Engineer: The target is the ATP-dependent Clp protease ATP-binding subunit ClpA-like protein from Cyanobacteriota.

Target sequence: MFERFTEKSRAIIVQAQDEARRMGHNFVGTEQILLGMLADSENAAANVLSEQAITLEDARYEVEQIIGLGTGFTDTQIPFTPRAKRVLEIGFAEAKKLGDEHIEPNHILLGIILENEGVAAVVVKKLANSSDGLVESIYSQLSESD

Starting minibinder: DIAKNILDELLEIIEQALQEEIFSESFFNDFLFIFSRFVKLLKQAGAEDDDEEIKKIIKKIEEKLKEYKKILKKQ

Modelled complex:
Amino acid sequence: MFERFTEKSRAIIVQAQDEARRMGHNFVGTEQILLGMLADSENAAANVLSEQAITLEDARYEVEQIIGLGTGFTDTQIPFTPRAKRVLEIGFAEAKKLGDEHIEPNHILLGIILENEGVAAVVVKKLANSSDGLVESIYSQLSESD
Amino acid sequence: DIAKNILDELLEIIEQALQEEIFSESFFNDFLFIFSRFVKLLKQAGAEDDDEEIKKIIKKIEEKLKEYKKILKKQ
């Protein structure tokens, strides 16, 4: 799955695992991927989210209000939810459409937004200053880096 | 509807665990805690009483949890 991920995209996945552990969850959902993007602020997706005034602190709060904390006991390996897998697959499909060889942070963010139904999508819509044109902004940045 | 989307996701999570044979007490306890909290919040907001689709999804998740618990006990 992760062979085509850039170093920054892999860092997001590592941070998503850490966010799931911090929350006591035994699954990595779209919400943990979003938090992972924000926790590792040195990536293009974090920059897009920051331009919308979305902070790690506010996103953590909103995620917790929606789905809550878990029990605090997590397994060594925490699987992705089916929706998180679909988000990543959407990101792969968009990278392919753009002719991009590697999966970058903005492909993953695009997957969250296009999937549109998960906790991550809800949080982005709630916190963004203006969600209008967010998809176009992401596509523009991906085209620029080609 | 956020409530329906989250319940659908919870159903998918427990179905995935059953299908992929991911059985652990940590997963069960965590899922039950999260699910029970969410159902409590929906009852407090009155959403369960007003929506038969929500009731139906909750019942499906409860049935999957019973199935999961039976398997877990046999390990």
């Amino acid at each position: 799955m992760f062979e085509r991920f850039t170093e920054k995209s892999r860092a997001i996945i590592v941070q998503a695992q850490d966010e799931a552990r911090r929350m006591g969850h035994n699954f990595v959902g779209t919400e943990q991927i979003l938090l992972g993007m924000l926790a590792d602020s040195e990536n293009a997706a974090a920059n897009v989210l920051s331009e919308q005034a979305i902070t790690l602190e506010d996103a953590r709060y909103e995620v917790e209000q929606i789905i809550g904390l878990g029990t605090g006991f997590t397994d060594t390996q925490i699987p992705f939810t089916p929706r998180a897998k679909r988000v990543l697959e959407i990101g792969f499909a968009e990278a392919k459409k753009l002719g991009d060889e590697h999966i970058e942070p903005n492909h993953i963010l695009l997957g969250i937004i296009l999937e549109n139904e998960g906790v991550a999508a809800v949080v982005v819509k709630k916190l963004a200053n203006s969600s209008d044109g967010l998809v176009e902004s992401i596509y523009s940045q991906l085209s620029e880096s080609d | 509807d956020i409530a329906k989307n989250i319940l659908d996701e919870l159903l998918e999570i427990i179905e995935q665990a059953l299908q992929e044979e991911i059985f652990s007490e940590s997963f069960f306890n965590d899922f039950l805690f999260i699910f029970s909290r969410f159902v409590k919040l929906l009852k407090q907001a009155g959403a369960e009483d007003d929506d038969e689709e929500i009731k139906k999804i909750i019942k499906k998740i409860e049935e999957k949890l019973k199935e999961y618990k039976k398997i877990l006990k046999k390990q």

Analyst: All structures and binding outcomes here are predicted, not measured.

Engineer: The first trial makes the binder replacements p.Glu20Asp and p.Asp30Trp. Glu20 forms a salt bridge with target Lys85, while Asp30 lies against target His25 and Asn26, hydrogen-bonding to the latter's backbone. Does the pair weaken or strengthen binding?

Analyst: It weakens predicted binding, so the starting design remains the parent. Trp30 contacts target His25, Asn26 and Phe27, but binder Ile34 loses some packing, perhaps crowded by the indole. Asp20 seems too short for the salt bridge.

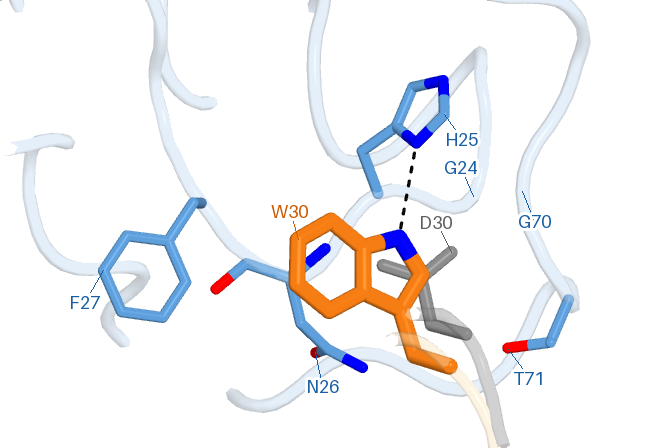
The p.Asp30Trp site, old side chain gray and new orange, with target residues including His25, Asn26 and Phe27 in blue. In every panel, a dashed line is a polar contact in that particular model; the text follows the consensus of the predictions, so the two can differ.

Engineer: Next come p.Glu12Trp and p.Ile34Arg. Glu12, in the binder's first helix, touches target Pro82 and pairs with Arg86. Ile34, in the second, rests on target His25, Phe27 and Ile67. What is the binding consequence?

Analyst: Decline, and a large predicted one. No reliable pose emerges. Losing a salt bridge or forcing charge into a packed site could each be responsible.

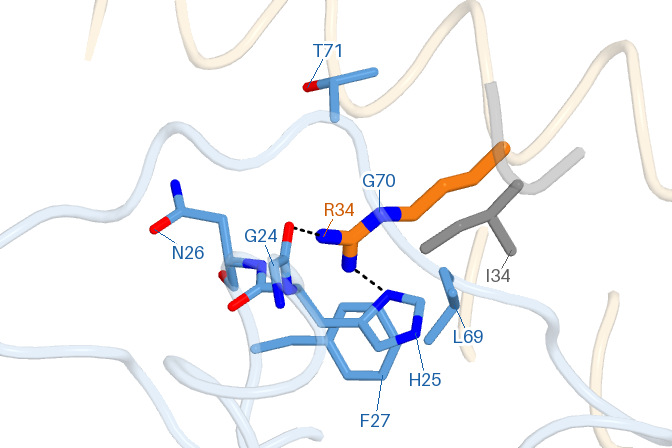
Binder p.Ile34Arg beside target His25, Phe27 and Gly70.

Engineer: Binder Gln16 touches target Pro82 and hydrogen-bonds to Lys85 and the Phe80 backbone. Binder Phe27 and Asp30 both meet target Asn26. Is it true that p.Gln16Ile, p.Phe27Trp and p.Asp30Pro would leave binding unaffected?

Analyst: No, predicted binding drops. The pose shifts, and Ile16 only grazes target Pro82. Trp27 and Pro30 still meet target Asn26, but the binder's Glu20 salt bridge disappears. Proline may distort the second helix, and isoleucine cannot supply glutamine's hydrogen bonds.

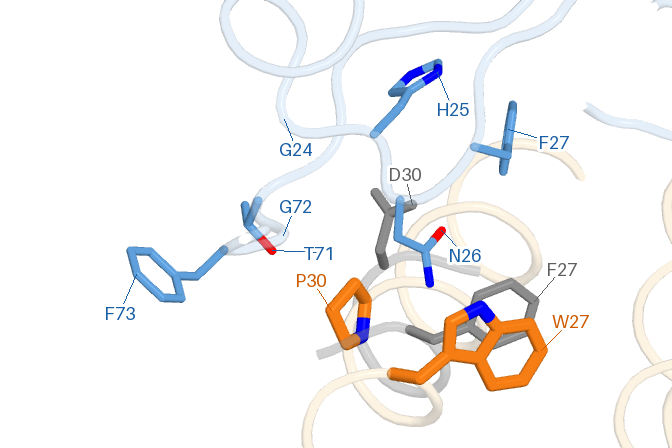
Binder p.Asp30Pro and p.Phe27Trp near target Asn26 and Gly72.

Engineer: Binder Ser26 hydrogen-bonds to target Asn26 and Asp75, and binder Asp30 lies against target His25 and Asn26. Should I worry that p.Ser26Val with p.Asp30Pro might wreck binding?

Analyst: Yes, binding is predicted to worsen. Val26 hardly reaches target Asn26, while Pro30 sits against target Asn26 and Gly72. The pose shifts again, which casts suspicion on the shared proline without isolating it.

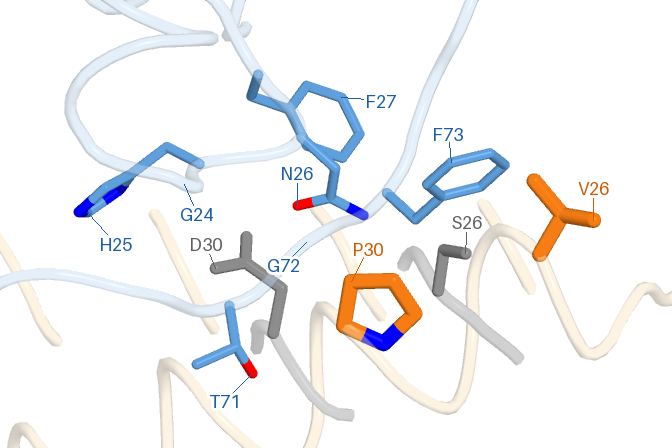
Binder p.Asp30Pro and p.Ser26Val near target Asn26, Gly72 and Phe73.

Engineer: Take p.Gln16Met and p.Asp30Asn, where the old residues hydrogen-bond to the target backbone at Phe80 and Asn26, respectively. Is it correct that this variant outperforms the parent?

Analyst: Correct, it is predicted to bind better and becomes the parent. Met16 trades hydrogen bonds for packing against target Pro79 and Pro82. Asn30 stays against target Asn26 and hydrogen-bonds to Thr71. Unlike aspartate, its amide can donate hydrogen bonds, which may suit this loop.

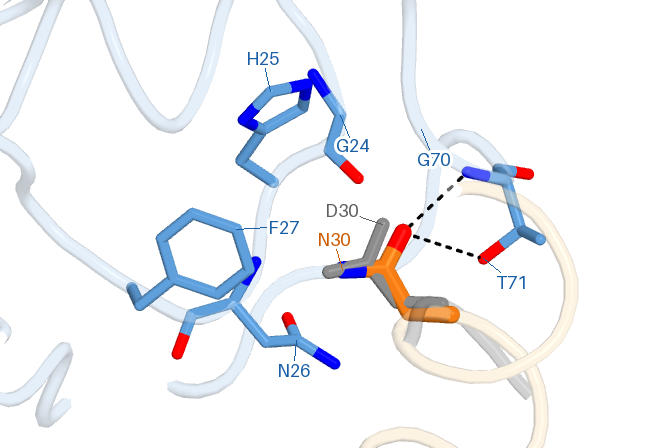
Binder p.Asp30Asn beside target His25, Asn26 and Thr71.

Engineer: In this parent, loop residue Ile22 touches target Pro79, and Ile34 nestles among target His25, Phe27, Ile67 and Gly70. Do p.Ile22Val and p.Ile34Thr weaken or strengthen binding?

Analyst: They weaken it greatly in the prediction. Val22 has no lasting contact, and Thr34 merely brushes target His25 and Ile67. Both smaller side chains probably leave nonpolar surface uncovered.

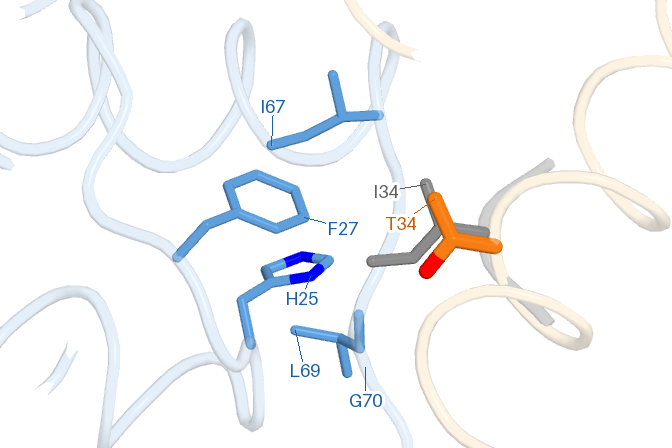
Binder p.Ile34Thr beside target His25, Phe27 and Ile67.

Engineer: Binder Glu9 pairs with target Arg83 and hydrogen-bonds to Thr81, though near the target's like-charged Glu31. Binder Arg37 meets target Gly68 and the Glu64 backbone. How would you sum up p.Glu9Tyr with p.Arg37Pro?

Analyst: A steep decline in predicted binding. Tyr9 hydrogen-bonds to target Glu31 and touches Ile67, Thr81 and Val119, but the salt bridge is gone. Pro37 loses contact and may disrupt its helix.

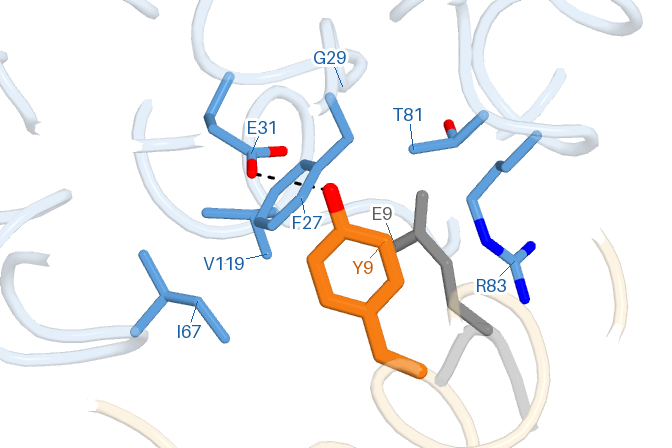
Binder p.Glu9Tyr among target Glu31, Thr81, Arg83 and Val119.

Engineer: Binder Ser26 and Phe27 contact target Asn26, Ser26 also meets target Phe73, and binder Phe38 grazes target Ile66. Would p.Ser26Glu, p.Phe27Ile and p.Phe38Ala leave binding unaffected?

Analyst: No, computed binding falls sharply. Glu26 keeps only target Phe73, Ile27 touches target Asn26 and Phe27, and Ala38 makes no stable contact. The lost hydrogen bond from Ser26 may matter, or alanine may undermine the binder's own core.

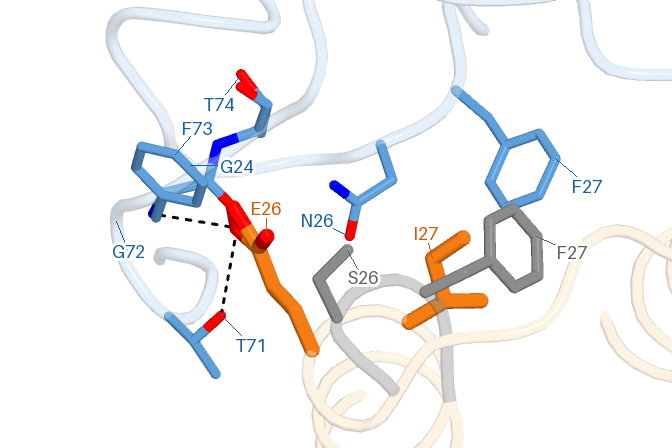
Binder p.Ser26Glu and p.Phe27Ile near target Asn26, Phe27 and Phe73.

Engineer: Binder Met16 rests on target Pro79 and Pro82, while binder Phe28 has no steady target partner. Should I fear for binding with p.Met16Gln and p.Phe28Tyr?

Analyst: No, predicted binding is about the same, and the parent stays. Gln16 recovers its hydrogen bonds to target Phe80 and Lys85, and Tyr28 remains unengaged. This reversion suggests that Asn30 supplies most of the earlier gain.

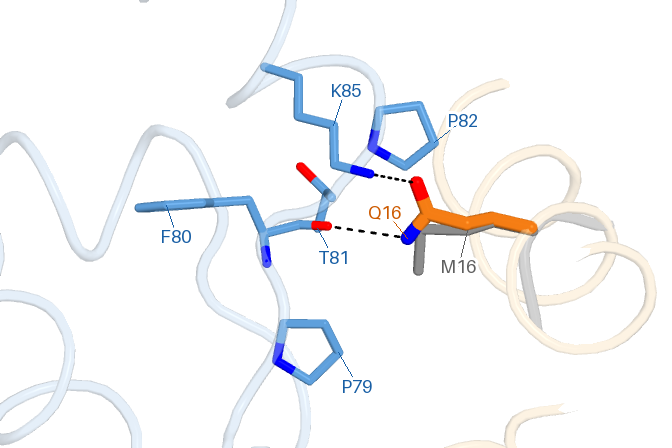
Binder p.Met16Gln beside target Phe80, Pro82 and Lys85.

Engineer: Now consider p.Ile6His, p.Glu9Leu and p.Arg37Lys. Ile6 touches target Val119, Glu9 holds target Thr81 and Arg83, and Arg37 meets target Glu64 and Gly68. Is it correct that this variant beats the parent?

Analyst: Incorrect, it is predicted to underperform badly. Its placement is too uncertain to read contacts from. Putting a polar ring on a hydrophobic spot while removing a salt bridge is a plausible cause.

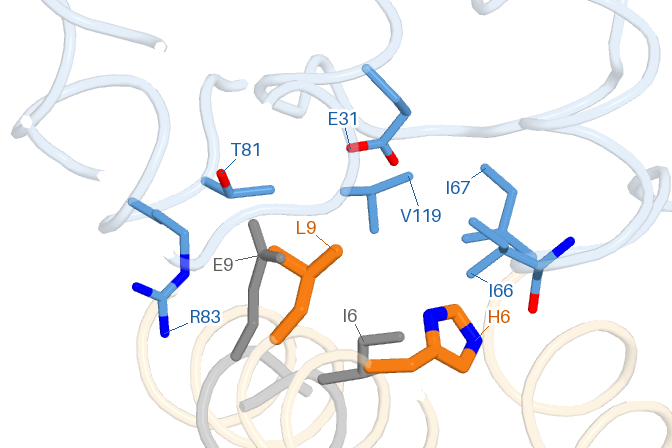
Binder p.Glu9Leu and p.Ile6His near target Thr81, Arg83 and Val119.

Engineer: Binder Phe38 and Leu41 only skim target Ile66 and Gln65, respectively. Do p.Phe38Leu and p.Leu41Arg weaken or strengthen binding?

Analyst: Neither, modelled binding is steady and the parent is kept. Leu38 has no lasting target contact, while Arg41 hydrogen-bonds to the backbone of target Gln65 and Ile66. Such peripheral bonds may do little more than replace bonds to water.

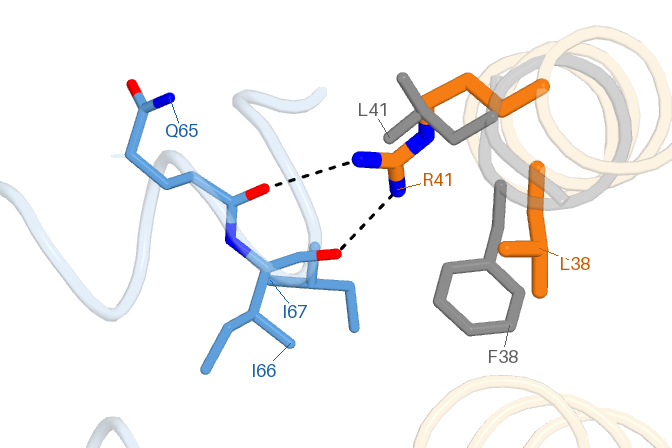
Binder p.Leu41Arg and p.Phe38Leu beside target Gln65, Ile66 and Ile67.

Engineer: Binder Ile2 touches target Val122, Glu9 pairs with target Arg83, and Ile34 covers the patch around target Phe27. Give me a verdict on p.Ile2Phe, p.Glu9Trp and p.Ile34His.

Analyst: Decline. The predicted loss is large, with no trustworthy pose. These rings may fit poorly where aliphatic packing and a charge pair hold the parent, though their effects cannot be separated.

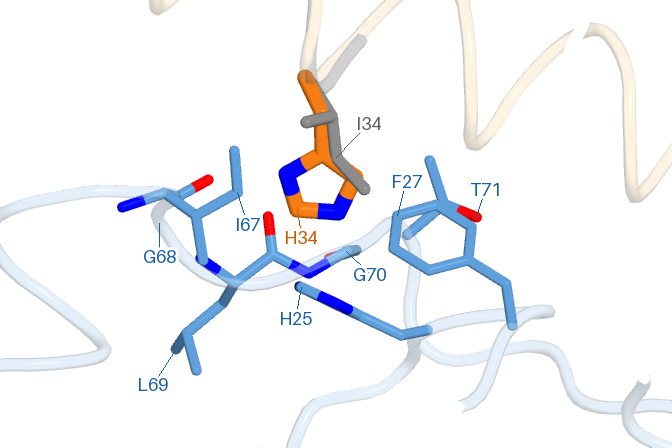
Binder p.Ile34His, laid onto the parent's pose, near target His25, Phe27 and Ile67.

Engineer: Binder Ile13 lies on target Phe27 and Thr81, and binder Asn30 engages target Asn26 and Thr71. Is it true that p.Ile13Gln with p.Asn30Gln would leave binding unchanged?

Analyst: No, binding is expected to drop steeply. Gln13 keeps the same partners and Gln30 reaches target Phe73, but the hydrogen bonds to target Thr71 vanish. Binder Ile34 also comes off target Phe27 and Ile67, so the longer side chains may prop that patch apart.

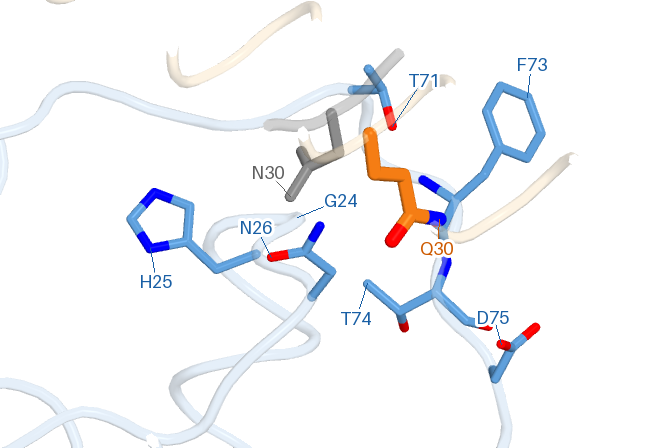
Binder p.Asn30Gln beside target Asn26, Thr71 and Phe73.

Engineer: Binder Glu9 holds target Thr81 and Arg83, Gln19 has no regular target partner, and Ile22 touches target Pro79. Should I worry about p.Glu9Asp, p.Gln19Asp and p.Ile22Leu?

Analyst: No, they seem to leave predicted binding alone, and the parent stands. Asp9 loses target Thr81 but keeps the salt bridge, Leu22 still meets target Pro79, and Asp19 stays free. Preserving the charge pair and hydrophobic contact appears sufficient.

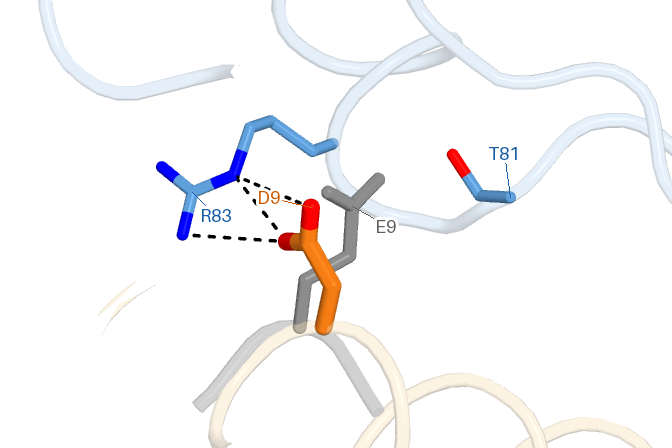
Binder p.Glu9Asp beside target Thr81 and Arg83.

Engineer: With p.Ile22Lys and p.Arg37Ala, the binder changes its contact with target Pro79 and its link to target Glu64 and Gly68. Is it correct that this outperforms the parent?

Analyst: Incorrect, predicted binding is far worse. Neither new residue holds the target, and the binder's Glu20 salt bridge also goes. Lysine probably prefers solvent to the proline ring, while alanine lacks arginine's reach.

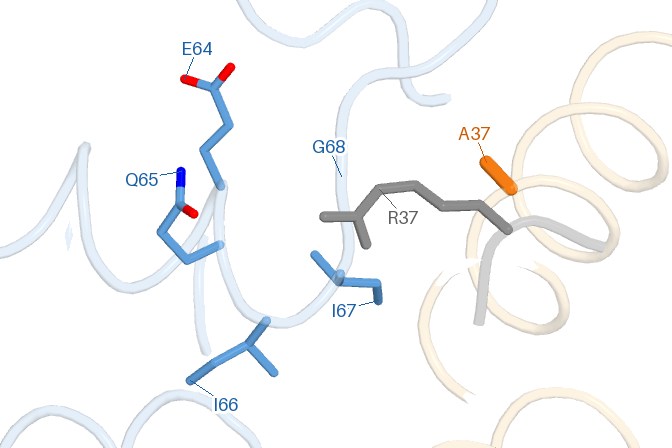
Binder p.Arg37Ala beside target Glu64 through Gly68.

Engineer: Binder Ile6 touches target Val119, while binder Glu12 and Glu20 pair with target Arg86 and Lys85. Do p.Ile6Leu, p.Glu12Gln and p.Glu20Arg weaken or strengthen binding?

Analyst: They severely weaken predicted binding, leaving no dependable pose. Neutralizing one acid and reversing the other's charge likely spoils the match to this basic target helix, though Leu6 may contribute.

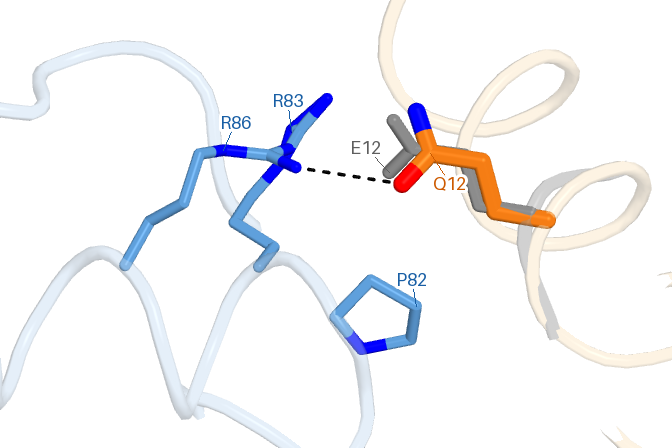
Binder p.Glu12Gln near target Pro82, Arg83 and Arg86.

Engineer: Binder Ile2 meets target Val122, Ile6 meets target Val119, and Ile13 meets target Phe27 and Thr81. What follows from p.Ile2Leu, p.Ile6Val and p.Ile13Thr?

Analyst: Improvement, by prediction, and this becomes the parent. Leu2 reaches target Ile66 as well as Val122, Val6 lightly contacts target Ile66, Ile67 and Val119, and Thr13 keeps target Phe27. Smaller beta-branched residues may let the first helix settle better, but no single replacement can take the credit.

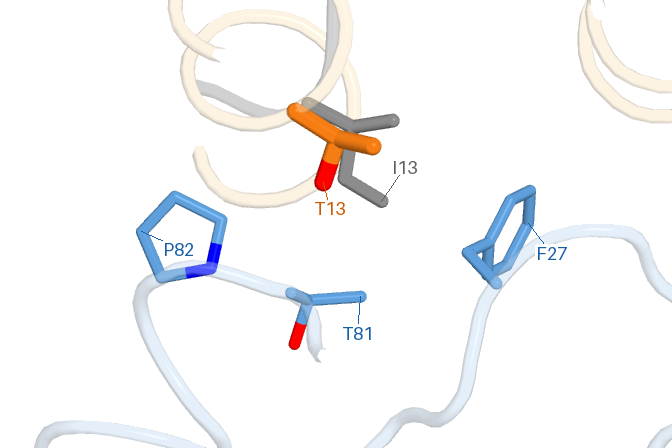
Binder p.Ile13Thr beside target Phe27, Thr81 and Pro82.

Engineer: Binder Glu9 still holds target Thr81 and Arg83, Ser26 hydrogen-bonds to target Asn26 and Phe73, and Leu41 has no stable target contact. Would p.Glu9Asp, p.Ser26Asn and p.Leu41Lys leave binding unaffected?

Analyst: Yes, essentially unaffected in the prediction, so they are not carried forward. Asp9 keeps the salt bridge, the binder's new Asn26 hydrogen-bonds to target Asp75, and Lys41 bonds to the backbone of target Gln65 and Ile66. Gains and losses may cancel.

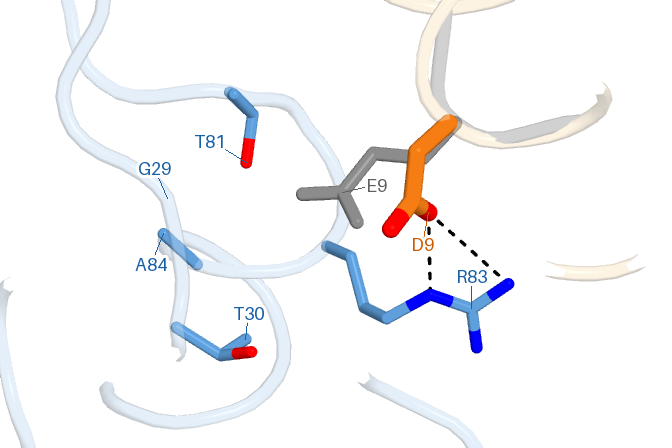
Binder p.Glu9Asp near target Thr81, Arg83 and Ala84.

Engineer: Which design is best overall?

Analyst: The one carrying p.Ile2Leu, p.Ile6Val, p.Ile13Thr, p.Gln16Met and p.Asp30Asn. It is predicted to bind far better than the start, with a confidently modelled interface.

Final sequence: DLAKNVLDELLETIEMALQEEIFSESFFNNFLFIFSRFVKLLKQAGAEDDDEEIKKIIKKIEEKLKEYKKILKKQ

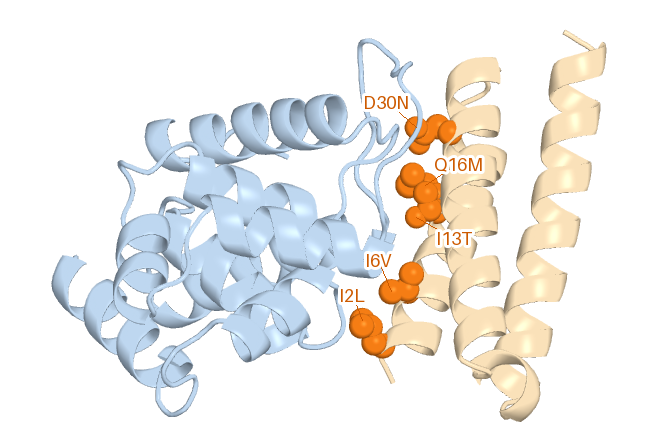
The final complex, target pale blue and binder pale orange, with side chains that differ from the start as orange spheres.

Engineer: What does this target want from a binder?

Analyst: The replacements come in groups, so preferences at single positions are inferences. On the binder's first helix, the predictions favor acids facing the target's basic residues: glutamate or aspartate at 9 for Arg83, and glutamates at 12 and 20 for Arg86 and Lys85. They also favor aliphatic Leu2 and Val6 near target Ile66, Val119 and Val122, and a compact, beta-branched residue at 13. Position 16 accepts methionine or glutamine.

Further along, they favor isoleucine or leucine at 22 against target Pro79, Asn30 between target Asn26 and Thr71, Ile34 on target His25, Phe27 and Ile67, and Arg37 reaching the target backbone. Extra hydrogen bonds from position 41 bring no evident gain. The predictions disfavor designs that remove the salt bridges, put proline in the second helix, enlarge residue 30, or place a polar or charged side chain at 34.